User: The target is the phosphocarrier protein HPr: MIERKVVLKNRTGLHARPASELVAFAKELPCRVYLEHNGKKAAADSILQLLALGAKEGSELVLSADGEGDKHSVEKLEAFLAILEG

The starting antibody Fv, with its heavy (HC) and light (LC) chains each numbered sequentially, is: VH: QVQLQQSGPRLVRPSQTLSLTCAISGDSITSDDVEWSWIRQSPSRGLEWLGRTYFVDRWANDYAVSVKSRITVNPDTSRNQFTLQLNSVTPEDTALYYCAREKKGESLPGFYYFDYWGQGTLVTVSS VL: QSALTQPASVSGSPGQSITISCTGTSSGSLGRGVVNWYQQHPDKAPKVLLYEVSKRPSGVSSRFSGSKSGNTASLTISGLQAEDQADYHCSSVDKSFLRVFGGGTKLTVL

Predicted structure:
Amino acid sequence: MIERKVVLKNRTGLHARPASELVAFAKELPCRVYLEHNGKKAAADSILQLLALGAKEGSELVLSADGEGDKHSVEKLEAFLAILEG
Amino acid sequence: QVQLQQSGPRLVRPSQTLSLTCAISGDSITSDDVEWSWIRQSPSRGLEWLGRTYFVDRWANDYAVSVKSRITVNPDTSRNQFTLQLNSVTPEDTALYYCAREKKGESLPGFYYFDYWGQGTLVTVSS
Amino acid sequence: QSALTQPASVSGSPGQSITISCTGTSSGSLGRGVVNWYQQHPDKAPKVLLYEVSKRPSGVSSRFSGSKSGNTASLTISGLQAEDQADYHCSSVDKSFLRVFGGGTKLTVL
Repeated sequence: MIERKVVLKNRTGLHARPASELVAFAKELPCRVYLEHNGKKAAADSILQLLALGAKEGSELVLSADGEGDKHSVEKLEAFLAILEG
Repeated sequence: QVQLQQSGPRLVRPSQTLSLTCAISGDSITSDDVEWSWIRQSPSRGLEWLGRTYFVDRWANDYAVSVKSRITVNPDTSRNQFTLQLNSVTPEDTALYYCAREKKGESLPGFYYFDYWGQGTLVTVSS
Repeated sequence: QSALTQPASVSGSPGQSITISCTGTSSGSLGRGVVNWYQQHPDKAPKVLLYEVSKRPSGVSSRFSGSKSGNTASLTISGLQAEDQADYHCSSVDKSFLRVFGGGTKLTVL
């Protein structure tokens, strides 16, 4: 199991368009990654769960994964979120 | 003093598999914060990244979309080398092929640069 | 689709300064991303010149400098010398972190 803290930096946060880009990226990962915000947890490959997080610019997210390829998957998603726009 | 030494055939027939090897000295293929790539260069396309292999907790690969269906990059830890296989080649695959090490940058996660390159292998695809 | 755009050629005289541009076609690639620069002399492998926009590896002259503003990165070579005659390539990543290169710029020292 692996955890990483990231701060969401894009203007609209995990609104529809950035969230759908995140879903598309996350589906390519070998391990499912979860995002946690204010006690809510969402699968990175679920558009509905991501939208329900309510994450905005400046939100602190905890990325987590547990399984084969978990470290690789969390590192790739961390990098993606660092440059996410919209 | 990291050095990358390439080897492999220079002439390949259409529809066959192009295979190249990159031997690493002065570093380990499993070293932290580095990744191992193949790049090719042609007059019409310039430099074109093909794919990489890298080790985190397991071996993983990423491939350029243009070749993803035909490419395999394999590590060989026992020989400290990595290989390129490109299937079903056509004359459009004629190019100068390089292996390269990617070193992790310092500022943003996920950014690397090619700090060591092999000497290059000109591969001609022709009947 | 989105490649990095470089001028095909630039030229300068010894002692002058020149600038080579590298423009992203997607705001995601060069927006908050970084760019690397490679120098390639004829019949030689490329060599890293700058990484992370402006950082010089050990052994690279301070005559080489880099900057980025928005979607355009620039390589500046001051005090141009004959041995600077080479091809120059910029590199970055696309939104999927797949590596991309510019088309290359041939620098001629007159």

Expert: All structures and binding outcomes here are computed predictions, not measurements.

User: Does HC Pro109→Ser make binding tighter or looser?

Expert: Far looser, the prediction says. This CDR-H3 proline rests against HPr's helical Glu78, Ala79 and Ala82, while the serine design has no reliable pose. The ring probably supplies both nonpolar contact and loop rigidity. The starting Fv remains the template, the best design so far.

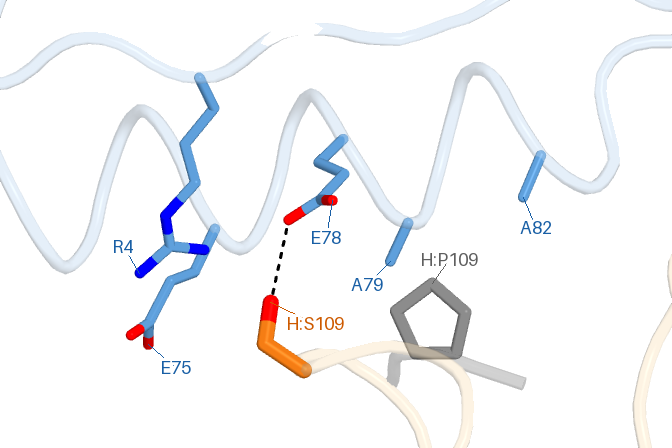
HC Pro109→Ser, old side chain gray and new orange, with HPr's Arg4, Glu75, Glu78, Ala79 and Ala82 in blue. Each close-up shows one of several predicted models, with close polar atoms joined by dashes; the text follows the consensus of the predictions, so the two can differ.

User: I only want substitutions that improve binding. Does HC Gly110→Ser qualify?

Expert: It doesn't; predicted binding goes down. This CDR-H3 glycine only grazes HPr's Ala79, yet serine leaves the pose uncertain. The loop may need glycine's small size or backbone freedom.

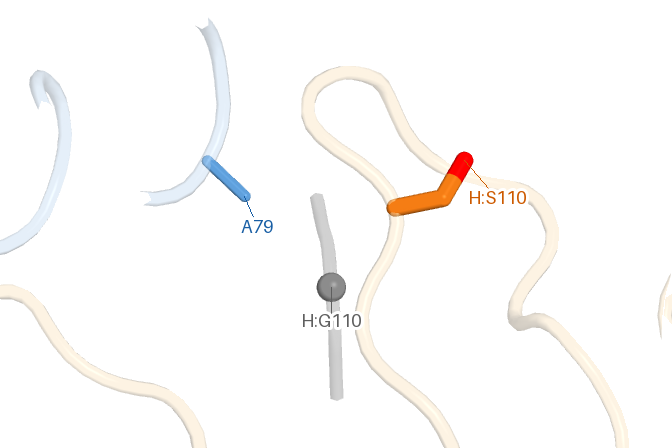
HC Gly110→Ser beside HPr's Ala79.

User: Suppose HC Tyr54→His and HC Val56→Lys go in together. What happens?

Expert: Little change in binding is expected. In CDR-H2, histidine gives up most of tyrosine's contact with HPr's His72. Lysine keeps valine's contact with target Lys71 but trades His72 for a salt bridge to Glu75. Gain and loss may cancel.

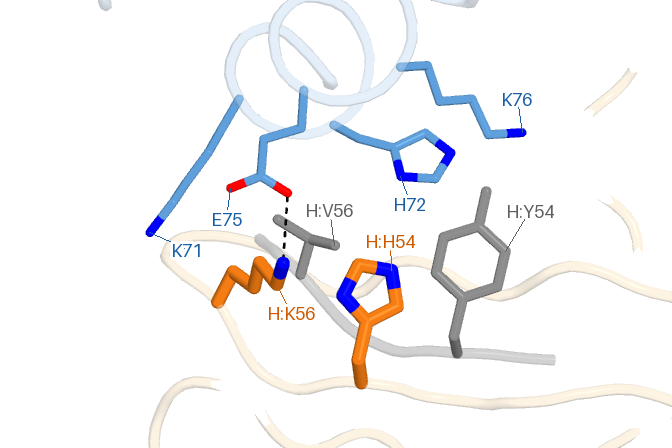
HC Tyr54→His and HC Val56→Lys with HPr's Lys71, His72, Glu75 and Lys76.

User: Does HC Trp59→Gly make a weaker binder?

Expert: Not weaker; it is predicted to be far stronger, and becomes the template. Neither residue at this CDR-H2 position touches HPr steadily, but the pose shifts. HC Arg58 gains a salt bridge to target Asp70, and HC Asp62 a hydrogen bond to target His72. HC Arg52 escapes the like charge of HPr's Lys76, although HC Lys104 nears that of its Arg4. Removing the bulky ring plausibly lets the loop settle better.

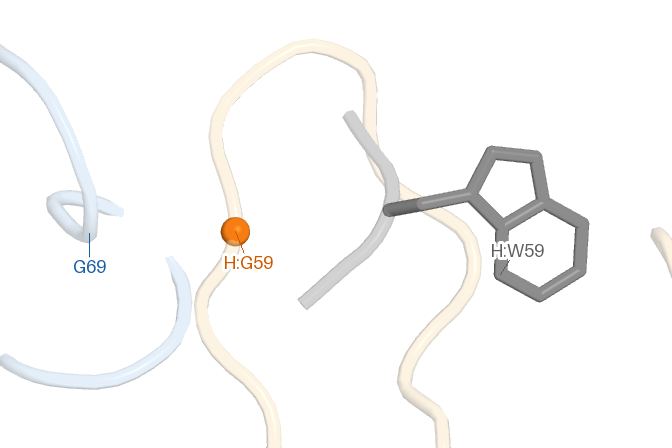
HC Trp59→Gly near HPr's Gly69, with the old binder overlaid on the new pose.

User: Is this template improved by HC Tyr112→His?

Expert: It appears not; modelled binding hardly changes. The CDR-H3 tyrosine lies against HPr's Glu75 and hydrogen-bonds to it, whereas histidine makes no lasting contact. Other contacts also go, while HC Pro109 gains one with target Ala79. The contacts don't explain why the losses cost so little.

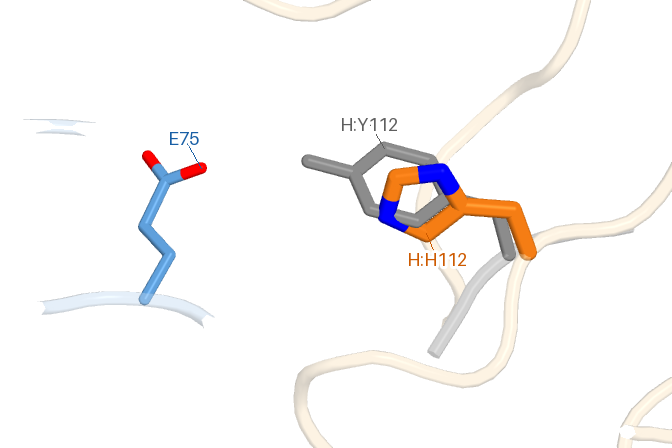
HC Tyr112→His beside HPr's Glu75.

User: After HC Arg58→Asn, is binding more or less avid?

Expert: Apparently neither; computed binding looks unchanged. Arginine forms salt bridges with HPr's Asp66 and Asp70 and a backbone hydrogen bond with its Gly69. Asparagine merely brushes target Glu68, but a new salt bridge from HC Lys104 to target Glu75 may compensate.

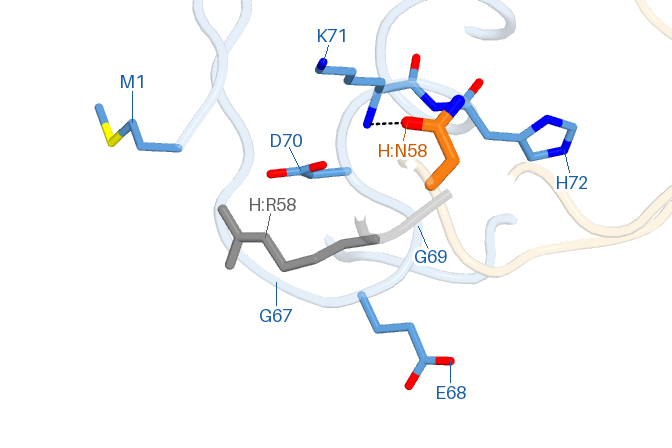
HC Arg58→Asn with HPr's Glu68, Gly69, Asp70 and their neighbours.

User: Does the LC Phe97→Tyr design bind more tightly or more loosely than the template?

Expert: More loosely, by prediction. The CDR-L3 phenylalanine nestles among HPr's Phe25, Ala79, Phe80 and Ile83. Tyrosine loses the last two and meets target Lys76 instead, while several HC contacts rearrange. Its hydroxyl probably suits this hydrophobic patch poorly.

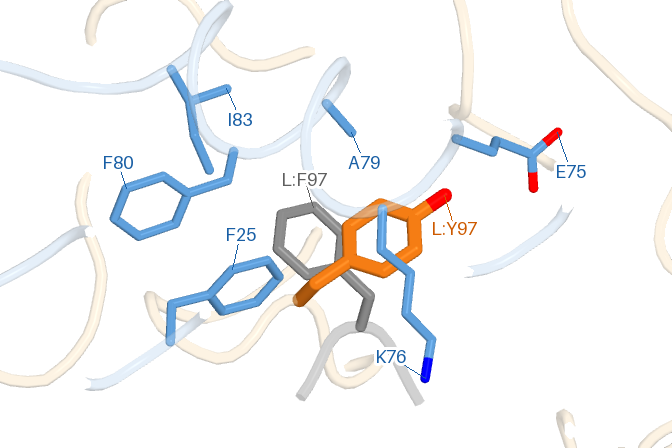
LC Phe97→Tyr with HPr's Phe25, Lys76, Ala79, Phe80 and Ile83.

User: Does HC Ala60→Asn qualify as an improvement?

Expert: It doesn't; predicted binding is flat. The CDR-H2 alanine skims HPr's Gly69 and His72. Asparagine sits more firmly on that glycine, but HC Arg58 loses its salt bridge to target Asp70, perhaps offsetting the gain.

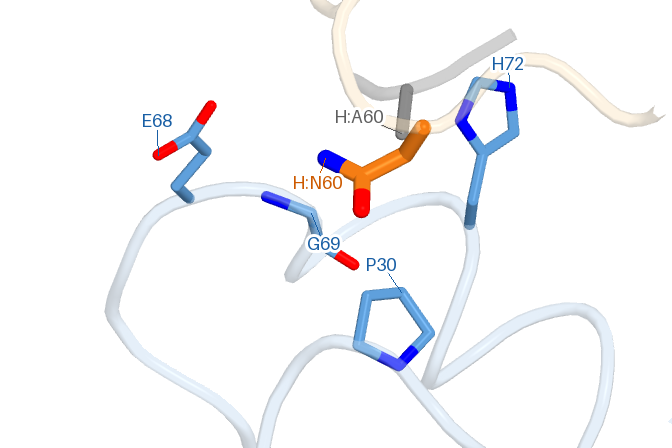
HC Ala60→Asn with HPr's Pro30, Glu68, Gly69 and His72.

User: Suppose HC Tyr54→His is paired with LC Ser96→Met. What happens to binding?

Expert: It is expected to improve, and both substitutions enter the template. The ring at HC 54 moves from HPr's Lys71 to His72. In CDR-L3, methionine keeps serine's backbone hydrogen bond to target Lys76 and adds packing against Phe25 and Glu28. Its long nonpolar side chain could explain the gain, but this design doesn't separate the two substitutions.

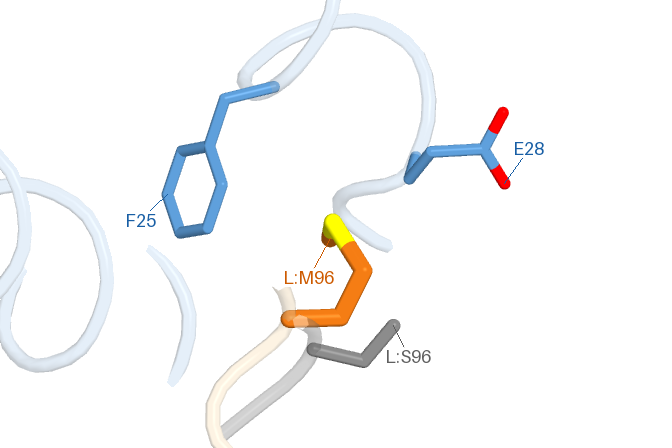
LC Ser96→Met with HPr's Phe25 and Glu28.

User: Do HC Glu35→Val and LC Met96→Asp together weaken the binder?

Expert: Yes, it is modelled as weaker. Valine removes a CDR-H1 negative charge near HPr's Glu75 but makes no stable contact. Aspartate loses methionine's packing against target Phe25 and Glu28 and scarcely reaches Lys76. That loss may outweigh any relief from repulsion, though either substitution could be responsible.

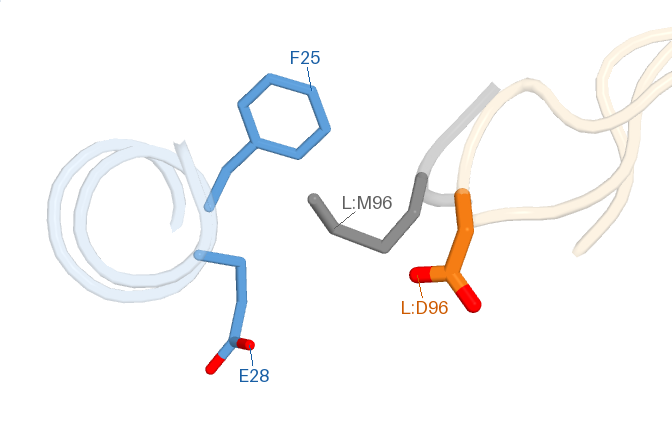
LC Met96→Asp with HPr's Phe25 and Glu28.

User: Is the template improved by HC Ala60→Gly?

Expert: It appears so; predicted binding strengthens, making this the new template. Alanine, in this background, leans on HPr's His72, whereas glycine hydrogen-bonds to it through the backbone. Dropping the methyl group may let the main chain approach more closely.

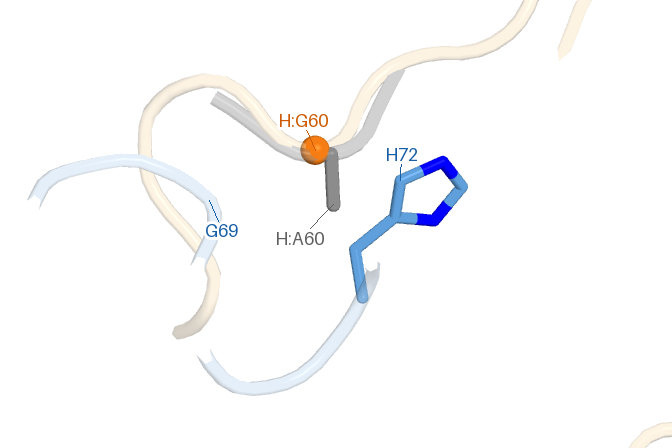
HC Ala60→Gly with HPr's Gly69 and His72.

User: After HC Arg58→Lys, does the Fv bind more or less avidly?

Expert: Neither, it seems; modelled binding is about the same. Arginine's packing and salt bridge, now with HPr's Glu68, disappear, while the backbone hydrogen bond to target Gly69 survives. As with asparagine, the side chain's salt bridges look dispensable.

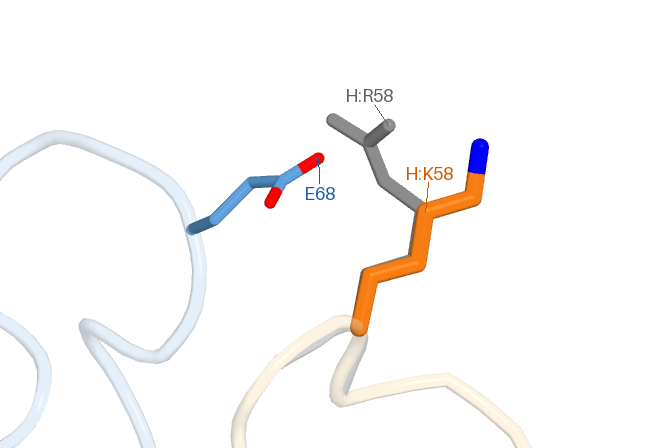
HC Arg58→Lys beside HPr's Glu68.

User: With HC Pro109→Arg and LC Met96→Asn, is binding tighter or looser?

Expert: Far looser, as computed. Proline's packing against HPr's Glu78 and Ala82 shrinks to a glancing contact with Glu78. Asparagine gives up target Phe25 and Glu28 and only grazes Lys76. HC Arg58 also loses its backbone bond, though HC Asp32 gains a salt bridge to target Lys71. Both substitutions replace nonpolar packing with polar groups, so both may contribute.

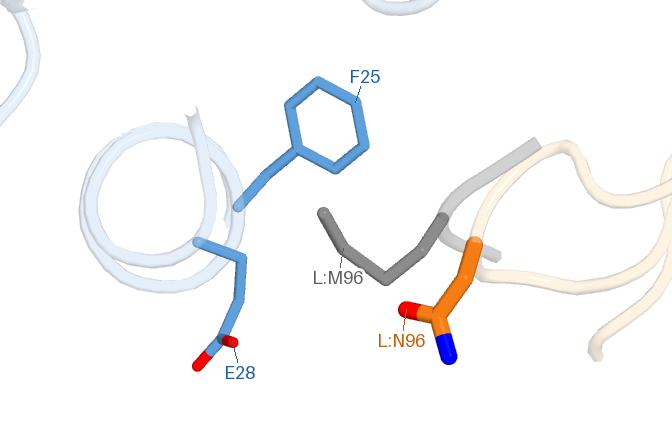
LC Met96→Asn with HPr's Phe25 and Glu28.

User: Does HC Leu108→Val earn a place in the template?

Expert: It doesn't; predicted binding falls. The CDR-H3 leucine lightly touches HPr's Ala82 and Ile83, and valine only the latter, while HC Asp57 gains contact with target Gly69. These small changes hardly explain the drop; valine's branching near the backbone may disturb the loop.

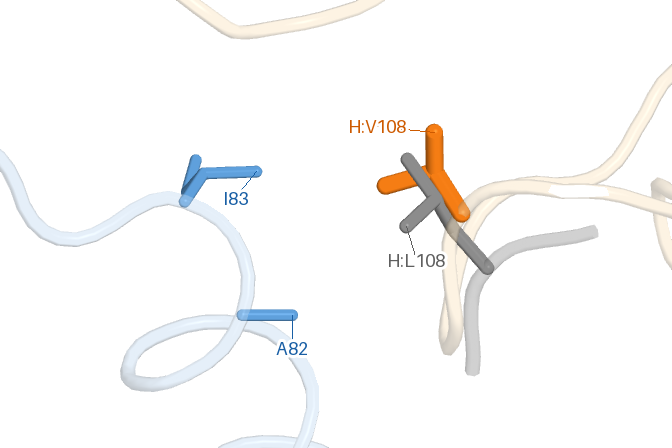
HC Leu108→Val with HPr's Ala82 and Ile83.

User: Suppose HC Gly59→Trp and LC Met96→Ser are introduced. What happens?

Expert: Binding is expected to weaken greatly. Glycine lies just within reach of HPr's Pro30, Glu68 and Gly69, while tryptophan finds no steady partner. Serine retains only a faint touch on target Phe25. HC His54 gains a hydrogen bond to target His72, but HC Arg52 loses its own and again nears Lys76 on HPr. Both substitutions restore starting residues, so the loss fits the earlier gains without isolating either.

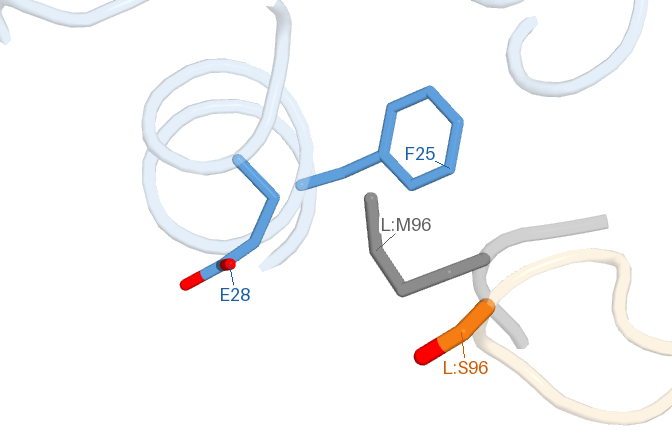
LC Met96→Ser with HPr's Phe25 and Glu28.

User: Which design is best overall?

Expert: The one carrying HC Tyr54→His, HC Trp59→Gly, HC Ala60→Gly and LC Ser96→Met. It is predicted to bind far better than the start, with a confidently modelled interface: VH: QVQLQQSGPRLVRPSQTLSLTCAISGDSITSDDVEWSWIRQSPSRGLEWLGRTHFVDRGGNDYAVSVKSRITVNPDTSRNQFTLQLNSVTPEDTALYYCAREKKGESLPGFYYFDYWGQGTLVTVSS VL: QSALTQPASVSGSPGQSITISCTGTSSGSLGRGVVNWYQQHPDKAPKVLLYEVSKRPSGVSSRFSGSKSGNTASLTISGLQAEDQADYHCSSVDKMFLRVFGGGTKLTVL

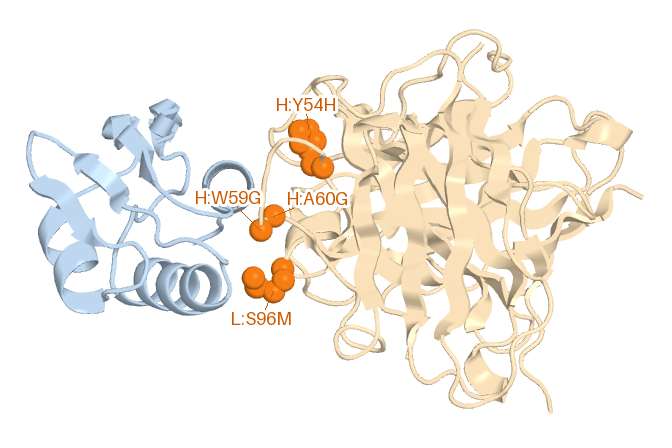
The final complex, HPr pale blue and Fv pale orange, with side chains that differ from the start as orange spheres.

User: What does HPr want from a binder?

Expert: The predictions favor nonpolar cover for its helices: LC Phe97 on HPr's Phe25, Ala79, Phe80 and Ile83, HC Pro109 on its Glu78 and Ala82, and HC Phe111 on its Ile83. LC Met96, on target Phe25 and Glu28, also looks useful, though it only ever changes alongside another residue.

They also favor glycine at HC 59 and 60, with the CDR-H2 backbone hydrogen-bonding to target Gly69 and His72. HC Asp62 and HC Lys104 pair with HPr's Lys76 and Glu75, while the side-chain contacts of HC Arg58 and HC Tyr112 appear replaceable.

They disfavor tryptophan at HC 59, an added hydroxyl at LC 97, probably short polar residues at LC 96, and each replacement tried for HC Leu108, Pro109 and Gly110.